User: The target is a stress-induced protein from Anaerobacillus.

Target sequence: MGHNDFEKLVQIQVEIADQIIAIENEIEYYEKLEKELVLKRDRELHKKALGCKDEQVETEFAIHYIQVKLQQKKELYDHLRKAFQHRSEEYVQTFCG

Starting minibinder: GRRRRRRRELKRLARAVRRAVRALEERLGVSEEVREILESVMDEVEALDEPDDVLEALARRHAEAADNPEAQDFIEAIYTFFAKQIRENLLQ

Here is the predicted structure of the unmutated complex.
């Protein structure tokens, strides 16, 4: 009885931990891409007198999309961290208390 | 005059967004299905002459893409970007 519940809790915790690692890697990738695009935008602003407006719009849209994705991923990350902590507290209370 | 200039700027914006979407599709490696949806969306957007019609079409396409969250994310980003650009640059 307690053995089966313990195995299920461990399995859930492992699945959540795997998702946390995956989302951390995704956030790192998107943050690096955001930095790259922001630097590109800044270089394009210094060339403003050359009339390259279409390139600036393109870069600004790309930044916009990446920032939307980053916000989504950070919210999911926070949710997963809280779920992991809650399950860990349940484990302590159920099996160690 | 003002309406013709506004239409020209709207078309210019749509073409720039299409290029940006294509670049992101390549960089992020999206599925062929997502690419086809977004090409169709941008075809419709580029054919429209009025800012309110563009936003209306994007809202409709967002709802139609409910089964494809990645396409929805792009369409939402396109909508909010157009709304911002129209508000800031086309209503002068």
């Amino acid at each position: 009885m307690g053995h089966n519940d313990f195995e299920k809790l461990v399995q859930i915790q492992v699945e959540i931990a795997d998702q946390i690692i995956a989302i951390e890697n995704e956030i790192e990738y998107y943050e690096k891409l955001e930095k790259e695009l922001v630097l590109k935008r800044d270089r394009e602003l210094h060339k403003k007198a050359l009339g390259c407006k279409d390139e600036q719009v393109e870069t600004e849209f790309a930044i916009h999309y990446i920032q939307v994705k980053l916000q989504q991923k950070k919210e999911l990350y926070d949710h997963l961290r809280k779920a992991f902590q809650h399950r860990s507290e349940e484990y302590v209370q159920t099996f160690c208390g | 005059g003002r309406r013709r200039r506004r239409r020209r700027e709207l078309k210019r914006l749509a073409r720039a967004v299409r290029r940006a979407v294509r670049a992101l599709e390549e960089r992020l490696g999206v599925s062929e299905e997502v690419r086809e949806i977004l090409e169709s969306v941008m075809d419709e957007v580029e054919a429209l002459d009025e800012p309110d019609d563009v936003l209306e079409a994007l809202a409709r396409r967002h709802a139609e893409a409910a089964d494809n969250p990645e396409a929805q994310d792009f369409i939402e980003a396109i909508y909010t970007f157009f709304a911002k650009q129209i508000r800031e640059n086309l209503l002068q």

All structures and binding outcomes here are computed predictions, not measurements.

In the binder, helix 1's A20 touches target E58 and F61, while helix 4's A77 meets target F61, H64 and Y65. Is the A20P+A77S mutant a weaker or stronger partner?

Advisor: Far weaker, by prediction. No reliable bound arrangement emerges. Proline probably disrupts helix 1, though the serine may contribute.

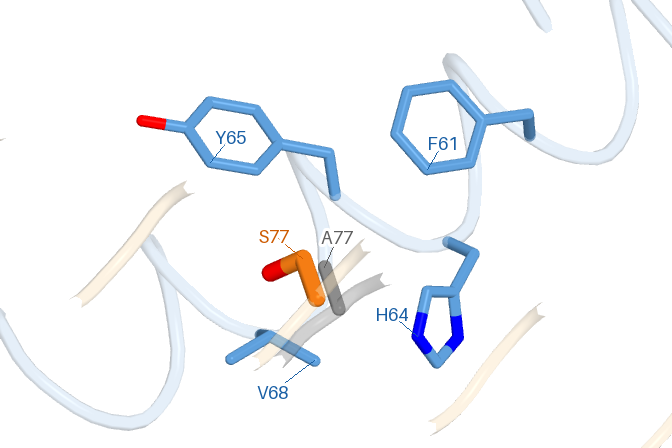
A77S near target F61, H64, Y65 and V68, with the old side chain gray, the new orange and target residues blue. The close-ups each come from a single predicted structure, whose polar contacts are dashed; the discussion ignores those that don't recur across predictions.

User: On helix 4, D73 forms a salt bridge with target K69 and a hydrogen bond with target Q72; I78 touches target F61. Does D73N+I78L weaken or strengthen binding?

Advisor: Neither; predicted binding is steady. Asparagine keeps the hydrogen bond and leucine the ring contact, suggesting the lost salt bridge is dispensable.

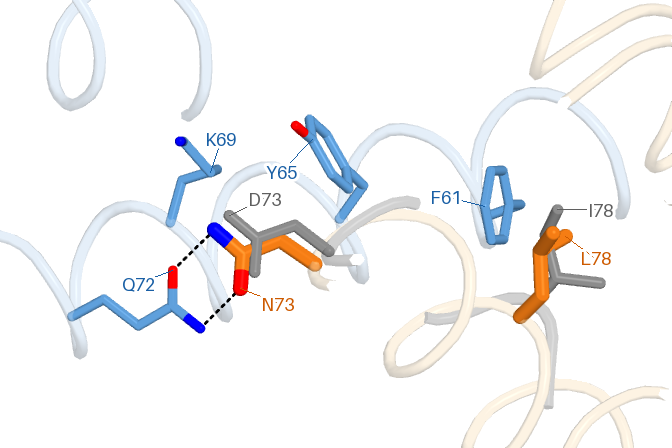
D73N+I78L near target F61, K69 and Q72.

User: Helix 1's L28 rests against target Y30 and Y65. Does L28K hurt binding?

Advisor: Yes, it hurts predicted binding. Lysine retains only target Y65, and binder R27 loses its salt bridge to target E36. This aromatic patch probably prefers leucine's branched hydrocarbon to a charge.

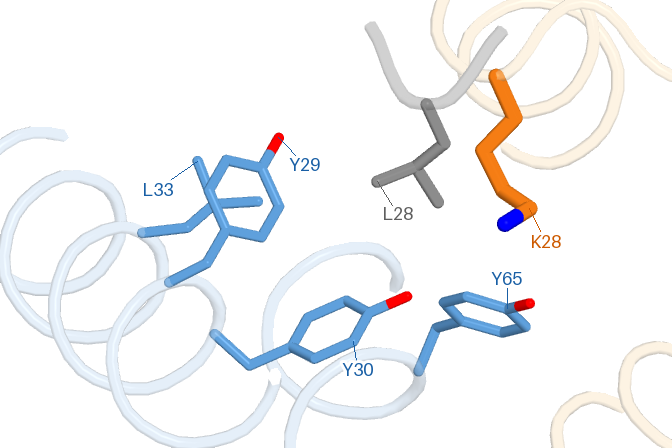
L28K near target Y30 and Y65.

User: Helix 4's Q85 grazes target E60. Is the Q85H mutant a weaker or stronger partner?

Advisor: Apparently neither, as modelled. Histidine makes the same glancing contact, probably too slight to matter.

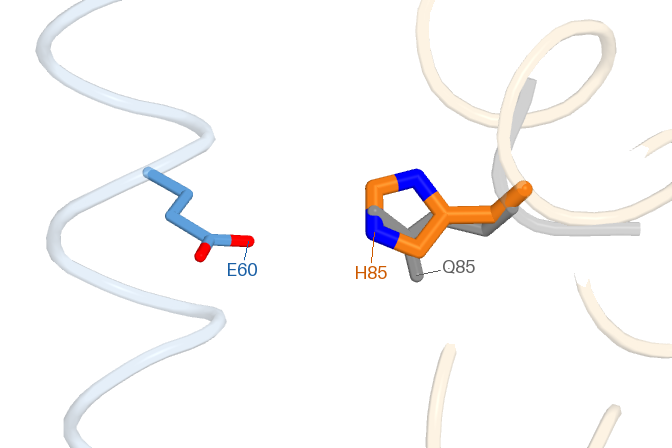
Q85H beside target E60.

User: Helix 4's F74 leans on target Y65. Does F74L weaken or strengthen binding?

Advisor: It weakens predicted binding. Leucine still reaches that tyrosine, but binder L24, L28 and D73 lose contacts with target A62, Y30 and Q72, respectively. The larger ring may help seat both helices.

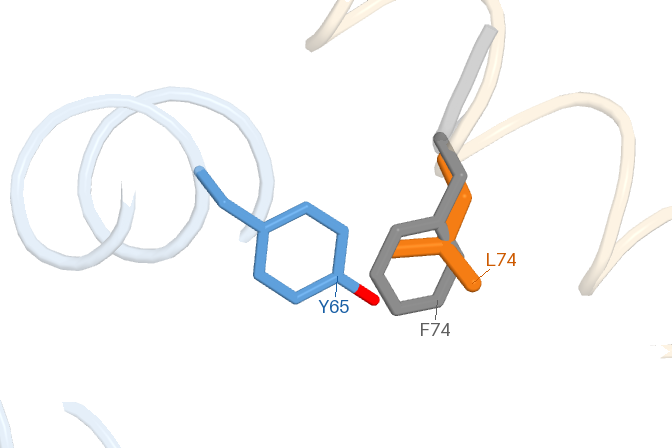
F74L beside target Y65.

User: On helix 1, A20 touches target E58 and F61, and L28 target Y30 and Y65. Does A20V+L28A hurt binding?

Advisor: Yes, computed binding suffers. Valine adds target A62, but A28 has no lasting contact, and binder L24 loses target F61 and A62. Crowding at position 20, lost packing at 28, or both could be responsible.

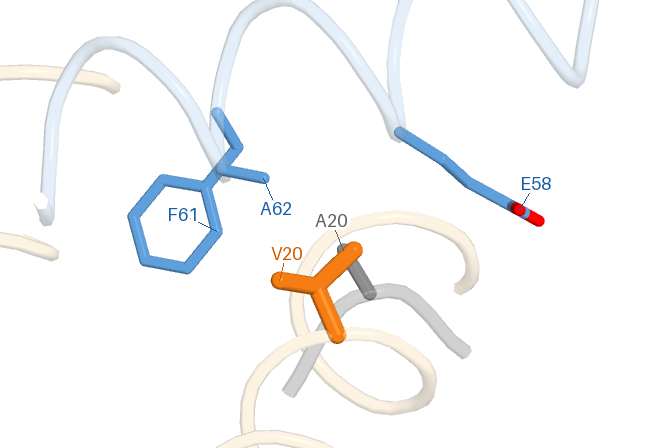
A20V near target E58, F61 and A62.

User: Helix 1's L24 nestles among target F61, A62 and Y65. Is the L24E mutant a weaker or stronger partner?

Advisor: Weaker, the prediction suggests. Glutamate keeps those neighbors, but burying its charge is probably costly. Binder R19 and R27 also lose salt bridges to target E58 and E36.

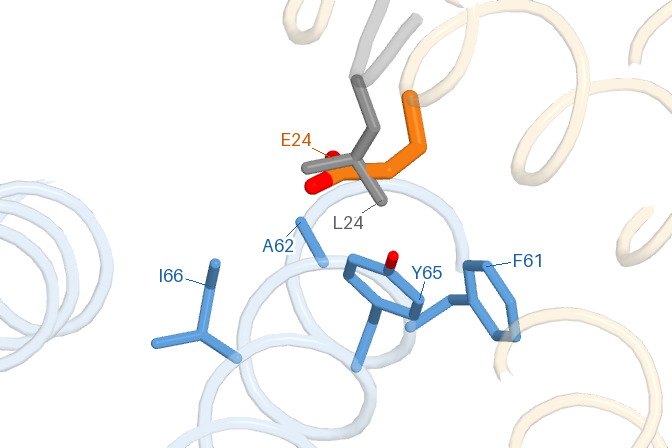
L24E among target F61, A62, Y65 and I66.

User: Helix 3's A59 has no consistent target contact. Does A59Q weaken or strengthen binding?

Advisor: Neither; modelled binding holds. Glutamine also stays off the interface. Binder L28 loses target Y30 without apparent cost.

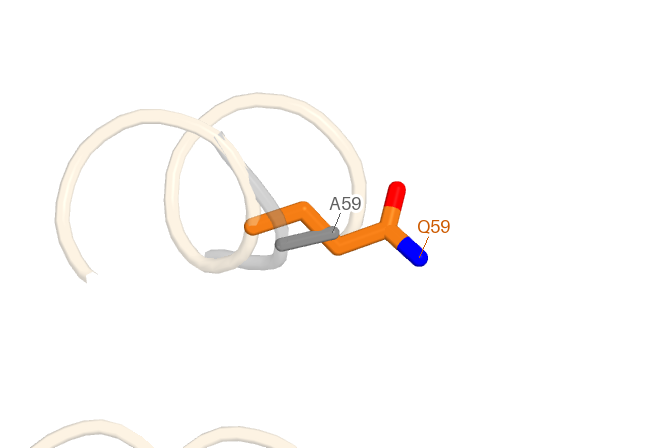
A59Q, with no target residue close enough to draw.

User: Back at L24, against target F61, A62 and Y65, does L24K hurt binding?

Advisor: Yes, predicted binding drops. Lysine keeps only target Y65, and the same salt bridges disappear as with L24E. Both charges fare poorly, suggesting this site needs a nonpolar side chain.

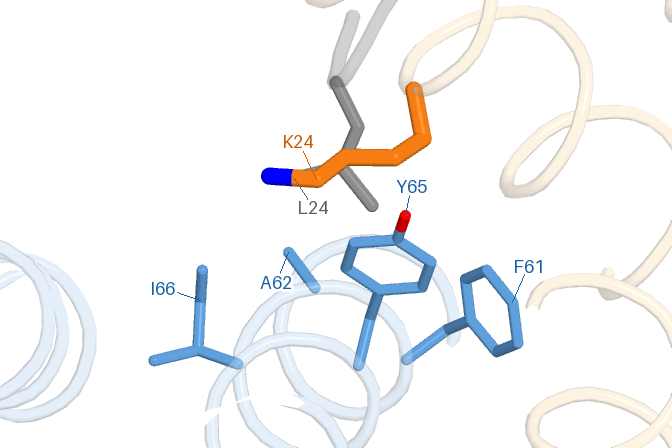
L24K near target F61, A62, Y65 and I66.

User: Helix 4's I78 presses against target F61. Is the I78A mutant a weaker or stronger partner?

Advisor: Stronger, by prediction, so it replaces the starting design as the baseline. Alanine only brushes the ring, and no new contact explains the gain. A smaller side chain may relieve crowding that leucine, as bulky as isoleucine, would preserve.

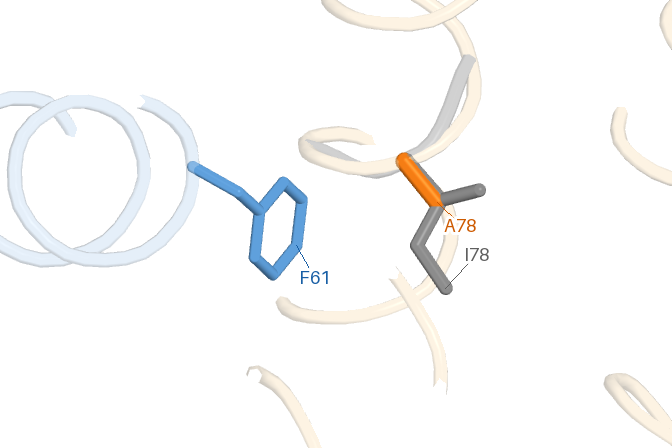
I78A beside target F61.

User: On this baseline, F74 still contacts target Y65. Does F74G weaken or strengthen binding?

Advisor: It weakens computed binding. Glycine scarcely reaches the tyrosine, although binder L28 gains target Y65 and I66. Losing the ring probably costs packing, and glycine may loosen helix 4.

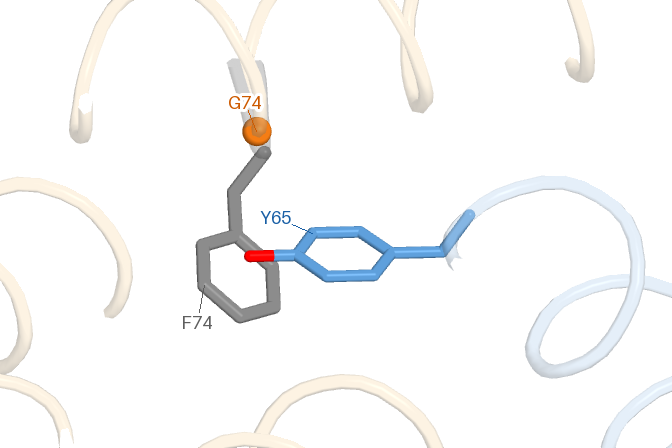
F74G beside target Y65.

User: Helix 1's R19 forms salt bridges with target D54 and E58. Does R19N hurt binding?

Advisor: No, predicted binding is essentially unchanged. Asparagine touches and hydrogen-bonds to target E58, so a neutral polar contact may suffice. The baseline keeps R19.

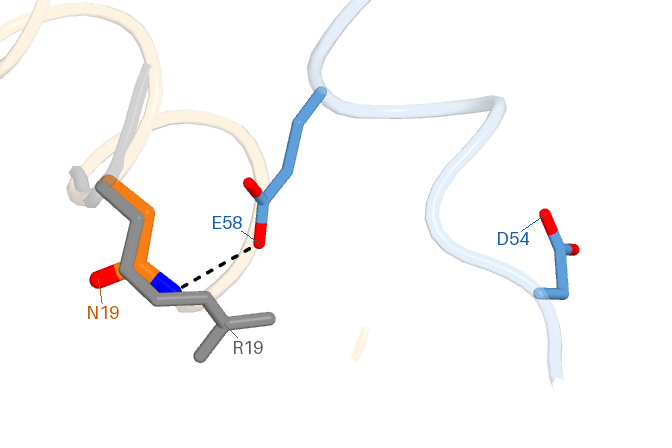
R19N near target D54 and E58.

User: L28 now touches target Y30, and helix 4's T80 hydrogen-bonds to target H64. Is the L28A+T80G mutant a weaker or stronger partner?

Advisor: Far weaker, as modelled. A28 hardly reaches its tyrosine, G80 loses the hydrogen bond, and binder V21 and L24 slip off target F61. Trimming both helices may unseat the interface, though neither mutation's share is isolated.

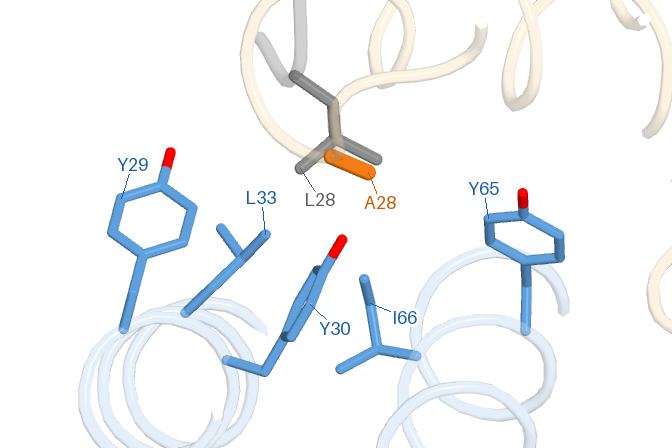
L28A near target Y30, Y65 and I66.

User: Helix 1's R27 hydrogen-bonds to target Y29, touches target L33 and pairs with target E36. Does R27W weaken or strengthen binding?

Advisor: Neither; expected binding is steady, and the baseline stays. Tryptophan lies against target L33 and L37, with a backbone hydrogen bond to target Y29. Added nonpolar contact may offset the lost charge pairing.

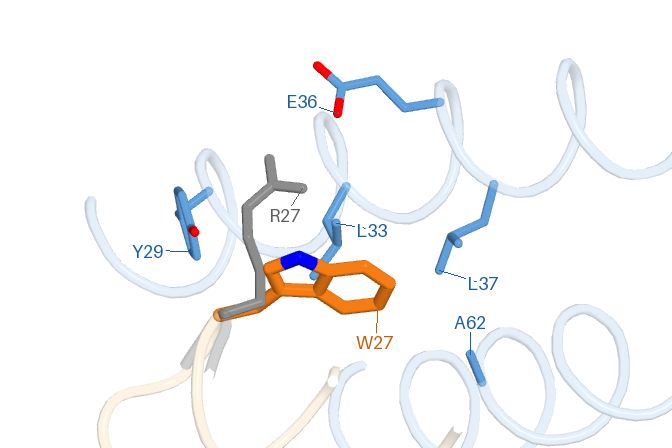
R27W near target Y29, L33, E36 and L37.

User: Binder R19 pairs with target D54 and E58, while F74 meets target Y65. Does R19E+F74L hurt binding?

Advisor: Yes, it hurts modelled binding. E19 loses the salt bridges. L74 gains target F61, but binder A20, V21 and L24 lose it. F74L alone is unfavorable in the starting design, so any added cost from charge repulsion is uncertain.

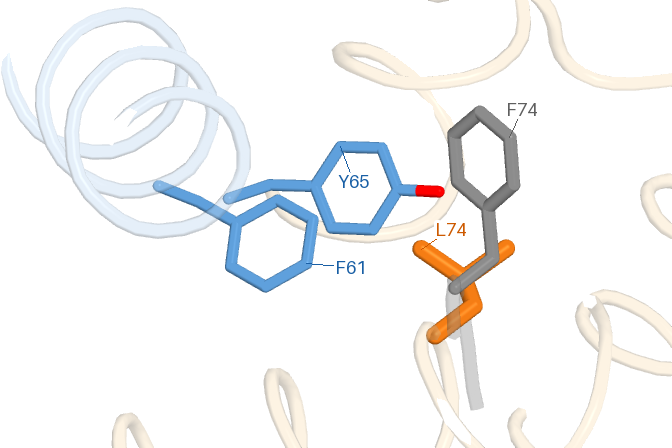
F74L near target F61 and Y65.

User: On helix 1, A20 touches target E58 and F61, while A23 has no stable contact. Is the A20S+A23M mutant a weaker or stronger partner?

Advisor: Stronger, the prediction suggests, and both mutations join I78A in the baseline. Serine keeps alanine's contacts and hydrogen-bonds to the target backbone at E58 and A62. Methionine skims target L37 and A62, and binder L28 gains target Y65 and I66. The hydrogen bonds plausibly help, but neither mutation is tested alone.

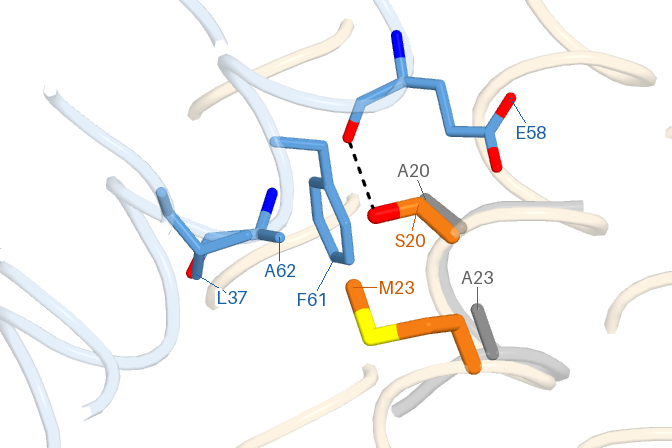
A20S+A23M near target L37, E58, F61 and A62.

User: Helix 1's V21 touches target F61, and L24 now contacts target F61, A62, Y65 and I66. Does V21A+L24R weaken or strengthen binding?

Advisor: It weakens predicted binding. Alanine only grazes the ring, and arginine keeps just target A62 and Y65. This fits the other charged replacements of L24, although shrinking V21 may also matter.

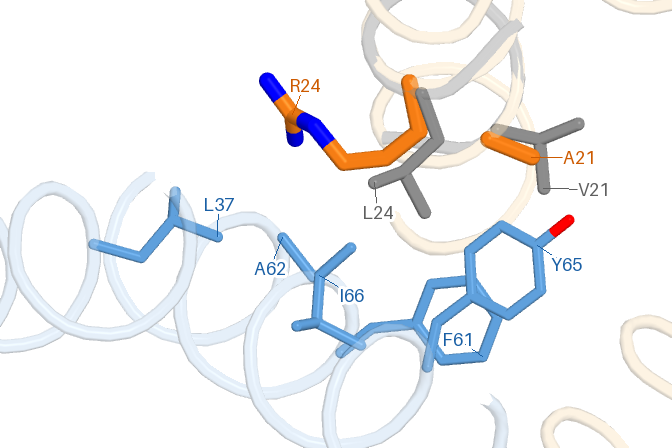
V21A+L24R near target F61, A62, Y65 and I66.

User: Helix 1's E9 makes no persistent target contact. Does E9A hurt binding?

Advisor: No, computed binding is essentially unchanged, probably because alanine also stays clear of the target. The baseline keeps E9.

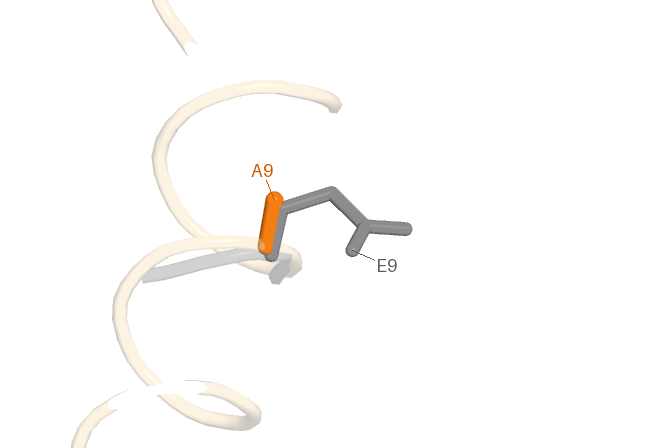
E9A, with no target residue near enough to show.

User: Which design is best overall?

Advisor: The one carrying A20S+A23M+I78A. It is predicted to bind far better than the start, with a confidently modelled interface.

Its sequence: GRRRRRRRELKRLARAVRRSVRMLEERLGVSEEVREILESVMDEVEALDEPDDVLEALARRHAEAADNPEAQDFIEAAYTFFAKQIRENLLQ

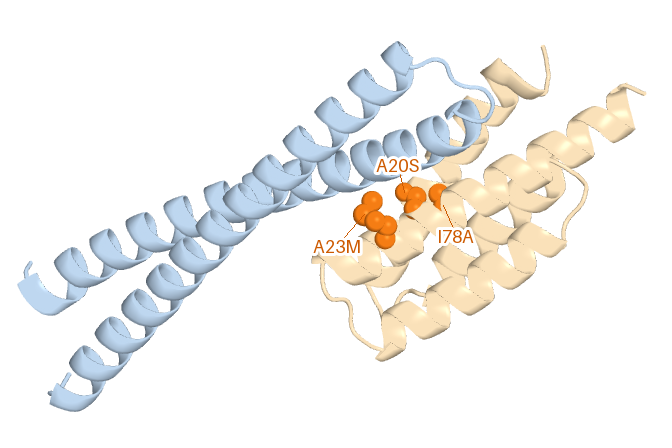
The final complex, with the target pale blue, the binder pale orange and the A20S+A23M+I78A side chains as orange spheres.

User: What does this target want from a binder?

Advisor: The predictions favor nonpolar packing around target F61 and Y65, supplied by binder helices 1 and 4. The clearest preferences are leucine at binder positions 24 and 28 and phenylalanine at 74. Binder V17, V21, A77 and F81 also surround target F61, and binder T80 hydrogen-bonds to target H64, though none of these is tested individually.

They also favor a small alanine at binder position 78, and serine at 20 together with methionine at 23. Salt bridges from binder positions 19, 27 and 73 appear replaceable when other contacts remain.

In the binder, the predictions argue against charge at 24, lysine at 28 and removing the ring at 74. Proline or valine at 20, alanine at 28 and glycine at 80 also look risky, although that evidence comes only from paired mutations.